Editing a nanobody against a phosphocholine cytidylyltransferase family protein

The starting design is a 126-residue nanobody modelled against a phosphocholine cytidylyltransferase family protein from Alphaproteobacteria. All structures and outcomes here are computed predictions, not measurements. Numbering is sequential along each chain and follows no antibody scheme.

Target: MVKVIILGAGQGKRLLPLTAEVPKALLDIGGRSLIGRQIDAFVACGVSEFAVVTGYAASRMEEALARIAHDKRIKIKTIFNPFFSVADNLASCWMARQEMKGEFIQVNGDNLFKADLVKILLAAPPAPVTVAINHKPAYDADDMKVMMDGDRLTEIGKTLPAETVNAEAIGFYIFRGDGAKAYVETLDGAMREPSGLKQWFPAAVGMLAKRIPIATVALDGVQWCEVDFPVDLQQARQLVSGW

Starting nanobody: QVQLVESGGGLVQAGGSLRLSCAVSGRISSTSVLGWFRQAPGKEREFVAGITVSSGNTYVADSAKGRFTISRDNAKNSVYLQMDSLKPEDTALYYCAALQFIVSEDDGAISDTYYWGQGTQVTVSS

Predicted structure:
């Protein structure tokens, strides 16, 4: 069964004061923590092995994750990123590189979703790398934009010219075999440069797209959201009341 | 259970200063954050500044950074917002708030509860 790697190192400073003493990942959303809901969705689909990159408030995260692992009878490994306060999330991915063997799904820690989304990911055709995408009529400055050639992702970034954009990337990335190996090599290369601490991991995906074909899987029409601002948290709490 | 009473609002000219006070009564947990929010006409309530109960760490919103200072007097159980270099866009109803956290025994989820004062008006004329 596939392993899931969750990027959970960030404080969530845009949620202040809520994250002044507590990590975003542990904020309650309708009776379950954000990270608990992510894990529940994967467990409902038979996933039993997780790695979580921690950073901000790591002791609280470790305690909560140990409790979840015990209650769900699953394996959760925690990986501390000591650069959480000075680095962007490429470093978090790099800290988890020893877990990036075989087949795994890398998940952004701020996404809220349920099992129906996970079923789409798990049913995706085998490929070395598969990026989850969403189609919209127009894309905003905050969207992680994607250029496509047919079904292949060719470029990814927030600053792609609007007229060239075919989709947005959603924070789910599937890696298999040679794709996993190439991703680790790319992460390692990027982190050896001084600029690596200030990069987001989609930059590494963009570099990888120049080396190997990257497939996509569409999540159009599936309910999901990101929790980044207080209004997002309120909306997330409303969304799950219907789940 | 937690009561918050603001004072110190008023009318001030641009460039001036005001000090808001908040008397806090009732039980405050060690994981609480005490602070200030504001709401201008036609806008959503927004965070201004906060101070953590256990560590005393302070946070100030970008719009007020360098101009506003939050502090706490544990002996008087009071929270203060010093507002300097005031601008017309600082005009708003200012609320004292207590944000309390409860850690779930199930999965460690952290639920939050806000307690609010009634607000004190700050008006900055140009």
């Amino acid at each position: 069964m596939v392993k899931v790697i969750i990027l959970g190192a960030g404080q969530g400073k845009r949620l202040l004061p809520l994250t002044a003493e507590v990590p975003k990942a542990l904020l309650d959303i309708g009776g379950r923590s954000l990270i608990g809901r992510q894990i529940d969705a994967f467990v409902a689909c038979g996933v039993s092995e997780f790695a979580v990159v921690t950073g901000y408030a790591a002791s609280r995260m470790e305690e909560a994750l140990a409790r979840i692992a015990h209650d769900k009878r699953i394996k959760i490994k925690t990986i501390f990123n000591p650069f959480f306060s000075v680095a962007d999330n490429l470093a978090s991915c790099w800290m988890a590189r020893q877990e990036m063997k075989g087949e795994f799904i890398q998940v952004n820690g701020d996404n809220l979703f349920k099992a129906d989304l996970v079923k789409i990911l798990l049913a995706a055709p085998p490929a070395p790398v598969t990026v989850a995408i969403n189609h919209k009529p127009a894309y905003d400055a905050d969207d992680m934009k994607v250029m496509m050639d047919g079904d292949r992702l060719t470029e990814i970034g927030k600053t792609l010219p609007a007229e060239t954009v075919n989709a947005e990337a959603i924070g789910f990335y599937i890696f298999r075999g040679d794709g996993a190996k190439a991703y680790v090599e790319t992460l390692d290369g990027a982190m050896r440069e001084p600029s690596g601490l200030k990069q987001w991991f989609p930059a590494a995906v963009g570099m990888l797209a120049k080396r190997i074909p990257i497939a996509t899987v569409a999540l159009d029409g599936v309910q999901w959201c990101e929790v980044d601002f207080p209004v997002d948290l309120q909306q997330a709490r409303q969304l799950v009341s219907g789940w | 259970q937690v009561q918050l009473v603001e004072s110190g609002g008023g009318l001030v000219q641009a460039g001036g200063s005001l000090r808001l006070s908040c008397a806090v009564s009732g039980r405050i947990s060690s994981t609480s954050v005490l602070g200030w929010f504001r709401q201008a006409p036609g806008k959503e309530r927004e965070f201004v500044a906060g101070i953590t109960v256990s560590s005393g760490n302070t946070y100030v919103a970008d719009s007020a950074k360098g101009r506003f200072t939050i502090s706490r007097d544990n002996a008087k159980n009071s929270v203060y917002l010093q507002m300097d270099s005031l601008k017309p866009e600082d005009t708003a109803l200012y609320y004292c708030a207590a944000l309390q956290f409860i850690v779930s025994e199930d999965d460690g989820a952290i639920s939050d509860t806000y307690y609010w004062g009634q607000g004190t008006q700050v008006t900055v004329s140009s």

The nanobody's framework residues Phe37 and Phe47, with Leu99, Phe101 and Tyr114 of CDR3, cover a nonpolar patch around the target's Leu16, Pro17 and Leu18. CDR2 sits against the neighbouring target residues Ala20 and Glu21. In CDR3, Ile110 pairs its backbone with the target's Leu26 and Asp28, while Asp107 and Asp112 form salt bridges to the target's Arg32 and Arg237. This design is the first lead, and edits always name nanobody residues.

Leu99Gln + Glu105Ala, both in CDR3, sharply reduces predicted binding. Leu99 lies against the target's Pro17 and Leu18, whereas Glu105 only grazes its Arg67. The edited nanobody has no reliable placement, so its contacts cannot be read. A polar amide on a nonpolar patch is the likelier cause, though the edits are not separated.

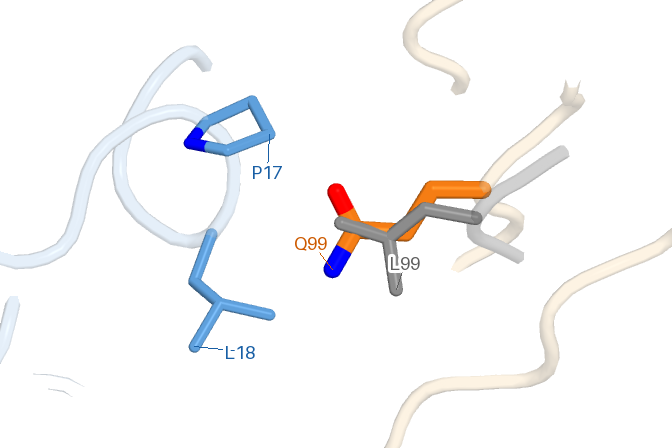
Leu99Gln beside the target's Pro17 and Leu18, with the old side chain gray, the new one orange and target residues blue. The close-ups each come from a single predicted structure, whose polar contacts are dashed; only those that persist from model to model count as bonds in the text.

Asp106Trp leaves predicted binding essentially unchanged. Both side chains at this CDR3 position merely brush the target's Arg67 and Asp71, so the large ring finds little to cover. The starting design stays the lead.

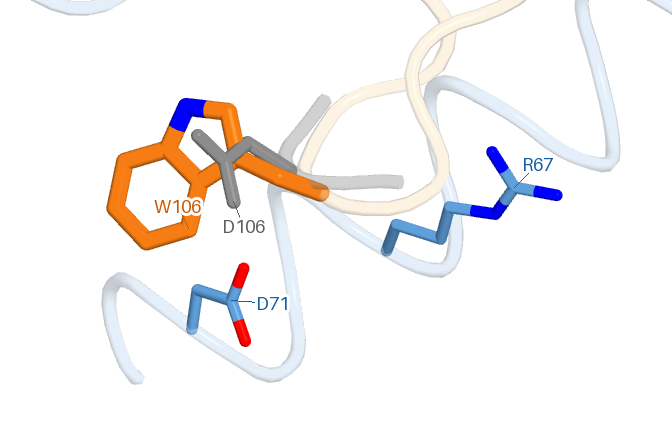
Asp106Trp with the target's Arg67 and Asp71.

With Thr52Trp in CDR2, the modelled interaction gets stronger. Threonine rests on the target's Ala20 and Glu21; tryptophan lies over Glu21 and Val22 and hydrogen-bonds to Glu21. The nanobody's Asn57 and Tyr59 also gain hydrogen bonds to that glutamate. The indole offers both a broad face and an NH donor, and seems to help its neighbours gather around the carboxylate. This becomes the current lead.

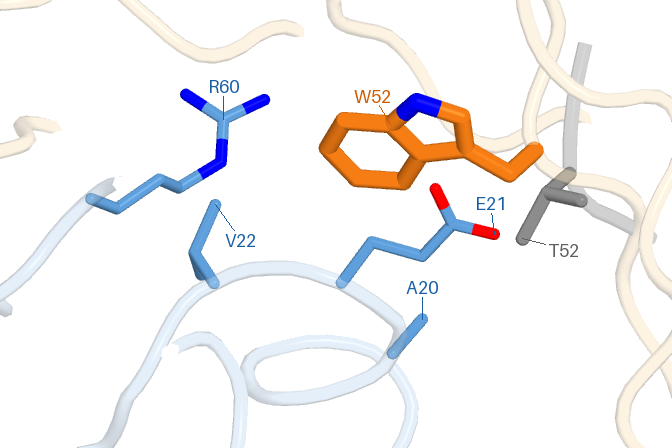
Thr52Trp with the target's Ala20, Glu21, Val22 and Arg60.

Ile110Val + Tyr114Trp scores above the current lead and is carried forward. Valine keeps the backbone pairing but gives up side-chain contact with the target's Leu26. Trp114 covers the target's Pro17 as well as the Leu18 that tyrosine touched. Elsewhere, Trp52 gains contact with the target's Ala20 and Phe101 leaves its Val22. Wider coverage of the nonpolar patch is a plausible benefit, but the credit belongs to the pair.

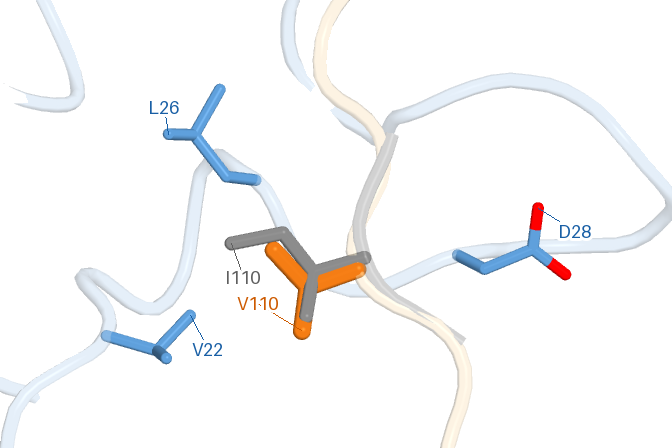
Ile110Val with the target's Val22, Leu26 and Asp28.

Asp112Glu improves predicted binding and joins the lead. Either acid touches the target's Leu18 and forms a salt bridge with its Arg237, so the contacts do not explain the gain. The extra methylene may let the charges meet more comfortably.

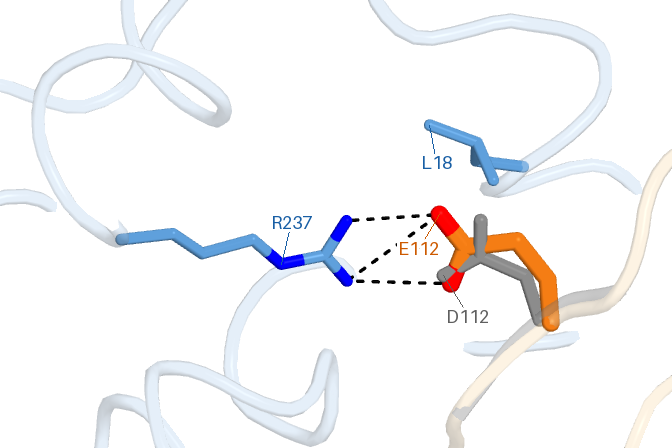
Asp112Glu with the target's Leu18 and Arg237.

Ser104Asp + Val110Ile ranks worse and is dropped. Isoleucine recovers contact with the target's Leu26, Phe101 returns to its Val22, and Asp104 keeps serine's backbone hydrogen bond to its Arg67. No lost contact accounts for the decline, and either edit could be responsible.

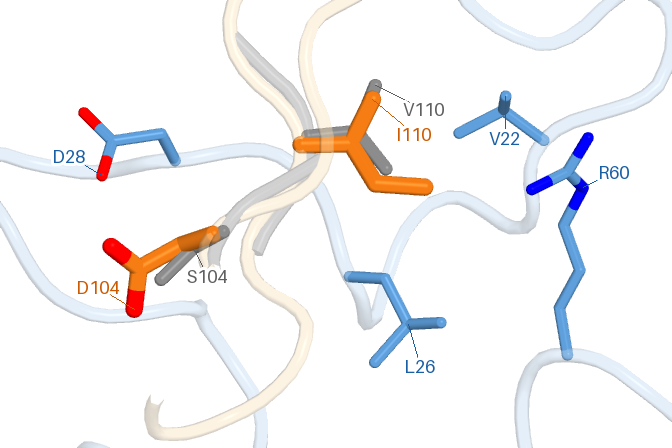
Val110Ile and Ser104Asp with the target's Val22, Leu26, Asp28 and Arg60.

Asn57Lys in CDR2 weakens the modelled interaction. Asparagine hydrogen-bonds to the target's Glu21, but lysine hardly reaches it, and the nanobody's Tyr59 stops resting against that residue. Opposite charge apparently cannot replace a short donor in the right place. Asn57 stays.

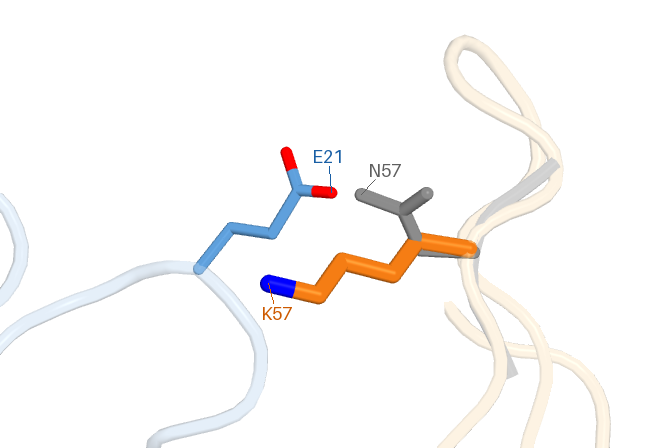
Asn57Lys beside the target's Glu21.

Gly108Tyr scores about level with the current lead. Glycine skims the target's Leu26, Ala64 and Arg67, while tyrosine settles on its helix at Glu63 and Ala64. There is room for a ring in this part of CDR3, but no evident reward, and the edit is not kept.

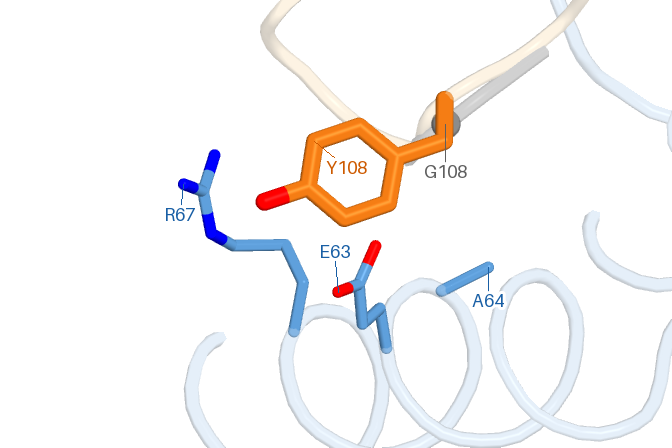
Gly108Tyr with the target's Glu63, Ala64 and Arg67.

Asp106Arg + Ala109Thr ranks better and becomes the current lead. Thr109 keeps alanine's contacts with the target's Asp28 and Ser33, adds one with Arg32 and hydrogen-bonds to the Ser33 backbone. The nanobody's Val110 now reaches the target's Leu26, while Asp107 lets go of Ser33 and Ile68. Arg106 sits near the target's Arg32, a like-charge pairing that would normally repel. Threonine therefore looks the likelier contributor, although it is not tested alone.

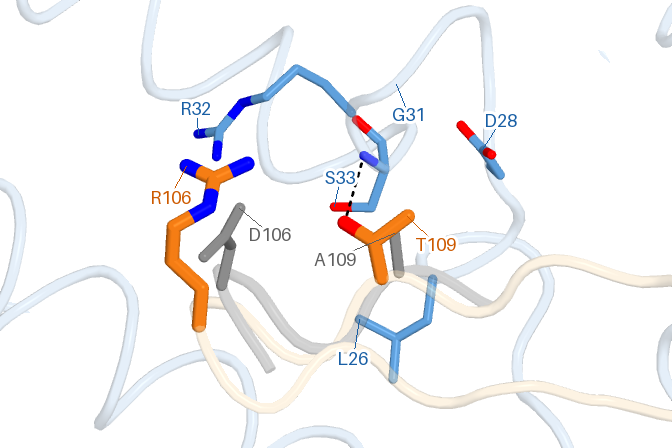
Ala109Thr and Asp106Arg with the target's Leu26, Asp28, Gly31, Arg32 and Ser33.

Glu105Arg makes little difference to predicted binding and is set aside. Both residues hydrogen-bond to the target's Arg67 through their own backbone, which probably explains why reversing the side-chain charge matters so little.

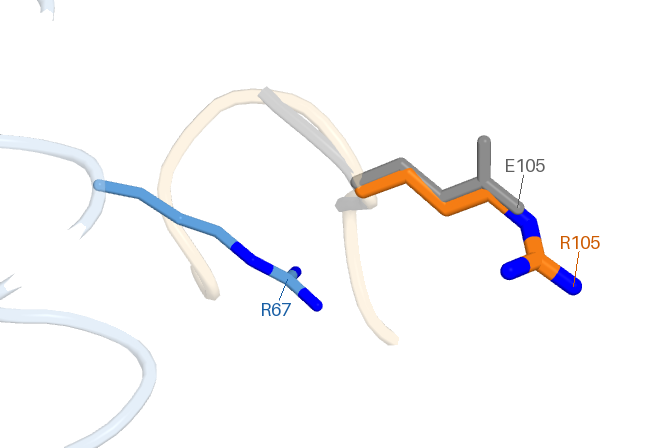
Glu105Arg beside the target's Arg67.

Ser55Arg + Asn57Phe scores far below the current lead. Two small CDR2 residues that hydrogen-bond to the target's Glu21 give way to bulky ones with no lasting contact. Tyr59 loses its hydrogen bonds to the target's Ala20 and Glu21, and Trp52 slips off its Val22. Ser54 picks up a bond to Glu21, but that seems a poor substitute for the disrupted network. Neither edit is kept.

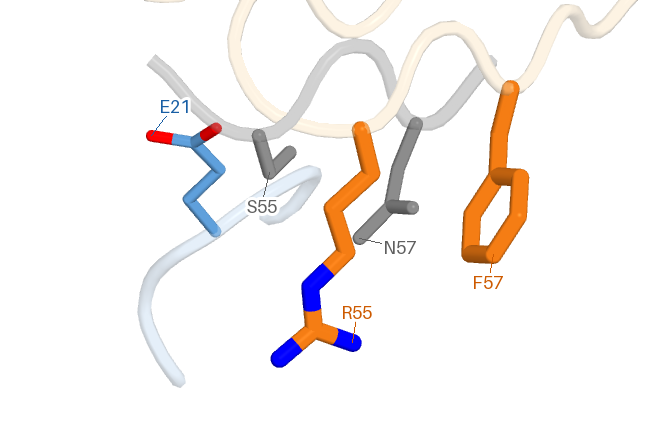
Ser55Arg and Asn57Phe near the target's Glu21.

Under Gly108Pro, the modelled interaction gets much weaker. Proline presses on the target's Ala64, Arg67 and Ile68, while Val110 loses the target's Leu26 and Arg106 moves away from its Arg32. Since tyrosine is tolerated here, the trouble is probably proline's constrained backbone rather than size. Glycine stays.

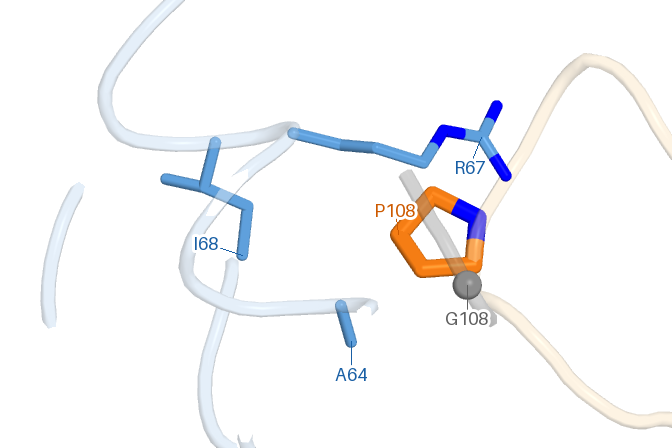
Gly108Pro with the target's Ala64, Arg67 and Ile68.

Leu99Phe + Ser104Lys ranks far worse and is discarded. Phe99 touches the target's Pro17 but no longer Leu18, and the nanobody's Trp114 loses Pro17. Lys104 keeps the backbone bond to the target's Arg67 and gains a salt bridge to its Asp28, yet Asp107 loses its own bridge to Arg32. Both the nonpolar patch and the charge pairing are disturbed, so neither edit can be singled out.

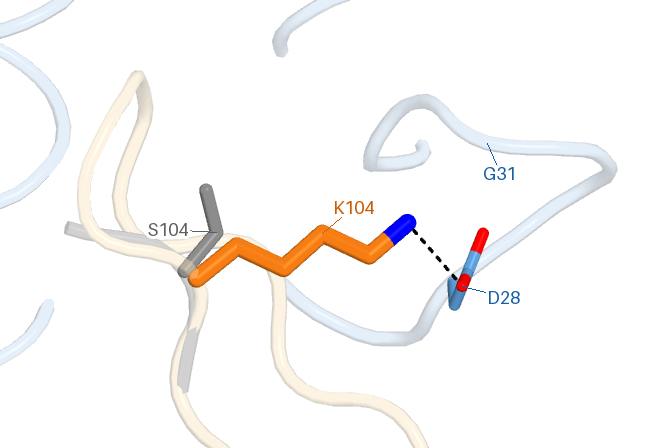
Ser104Lys with the target's Asp28 and Gly31.

Val103Tyr + Val110Leu reduces predicted binding, leaving the lead as it is. Val103 only grazes the target's Arg60, whereas tyrosine lies against its Arg67 and hydrogen-bonds to it. However, Ser104 loses its backbone bond to that arginine, so the ring may simply displace an existing interaction. Leu110 keeps valine's contacts; elsewhere Phe101 gains the target's Leu27 and Trp52 loses its Ala20.

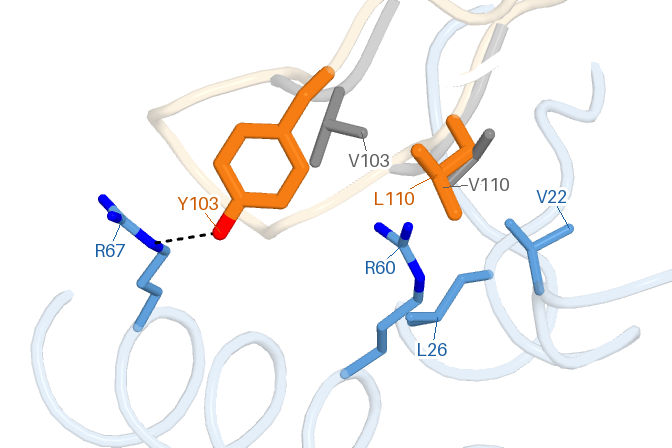
Val110Leu and Val103Tyr with the target's Val22, Leu26, Arg60 and Arg67.

Trp52Thr + Thr109Ala, which restores two starting residues, scores below the current lead. Thr52 still hydrogen-bonds to the target's Glu21 but misses Val22, and Asn57 and Tyr59 lose their bonds to Glu21. Ala109 gives up the target's Arg32 and the bond to the Ser33 backbone, which Asp107 takes back. This fits the earlier suggestion that tryptophan organizes CDR2, without isolating position 109. Trp52 and Thr109 stay.

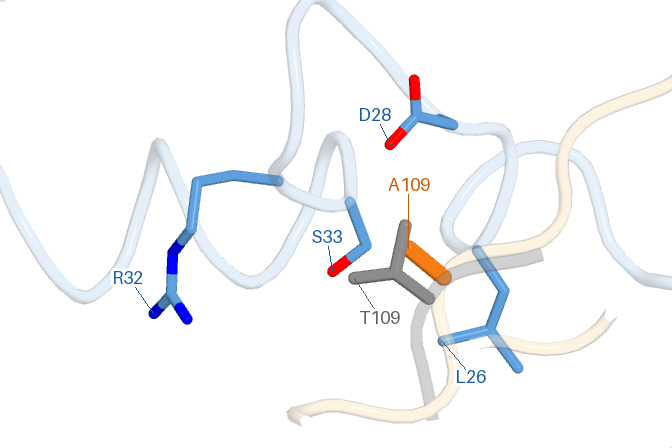
Thr109Ala with the target's Leu26, Asp28, Arg32 and Ser33.

With Asn57Leu + Ser104Ile, predicted binding falls steeply, and the pair is dropped. Neither nonpolar replacement holds a contact, so their hydrogen bonds to the target's Glu21 and Arg67 disappear. Trp52 shifts from the target's Glu21 and Val22 toward Leu16, while Ser54 bonds to Glu21. Leucine cannot donate a side-chain hydrogen bond, and isoleucine may alter the course of CDR3.

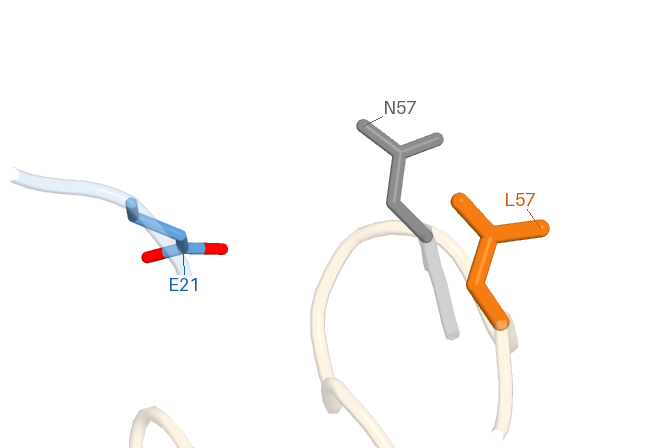
Asn57Leu near the target's Glu21.

The best design overall carries Thr52Trp + Asp106Arg + Ala109Thr + Ile110Val + Asp112Glu + Tyr114Trp. It ranks far better than the start, and its interface is predicted with confidence.

Final nanobody: QVQLVESGGGLVQAGGSLRLSCAVSGRISSTSVLGWFRQAPGKEREFVAGIWVSSGNTYVADSAKGRFTISRDNAKNSVYLQMDSLKPEDTALYYCAALQFIVSERDGTVSETWYWGQGTQVTVSS

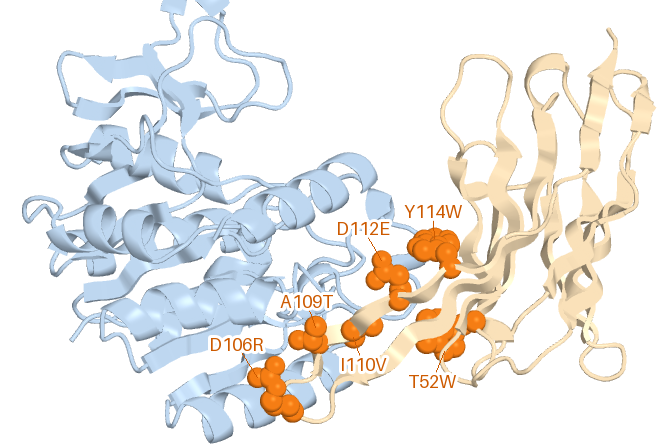
The final complex, with the target pale blue, the nanobody pale orange and side chains that differ from the start as orange spheres.

The predictions favor a binder that covers the target's Leu16, Pro17 and Leu18 with nonpolar side chains: Phe37, Phe47, Leu99, Phe101 and Trp114. Around the target's Glu21, they favor Trp52 and well-placed neutral donors at Ser55, Asn57 and Tyr59. Along the target's Leu26 to Ser33, the preferred design has backbone pairing through Val110 and a small hydroxyl-bearing residue at 109, though both residues arrive with a partner edit. Acids meet the target's arginines, with Asp107 at Arg32 and glutamate preferred to aspartate at 112, facing Arg237.

Nanobody positions 105 and 106 appear tolerant, and 108 accepts tyrosine. The predictions argue against proline at 108 and against long or nonpolar replacements for Asn57. Changes to Leu99 or Ser104 also call for caution, as every design that alters them ranks worse, though always with a second edit present.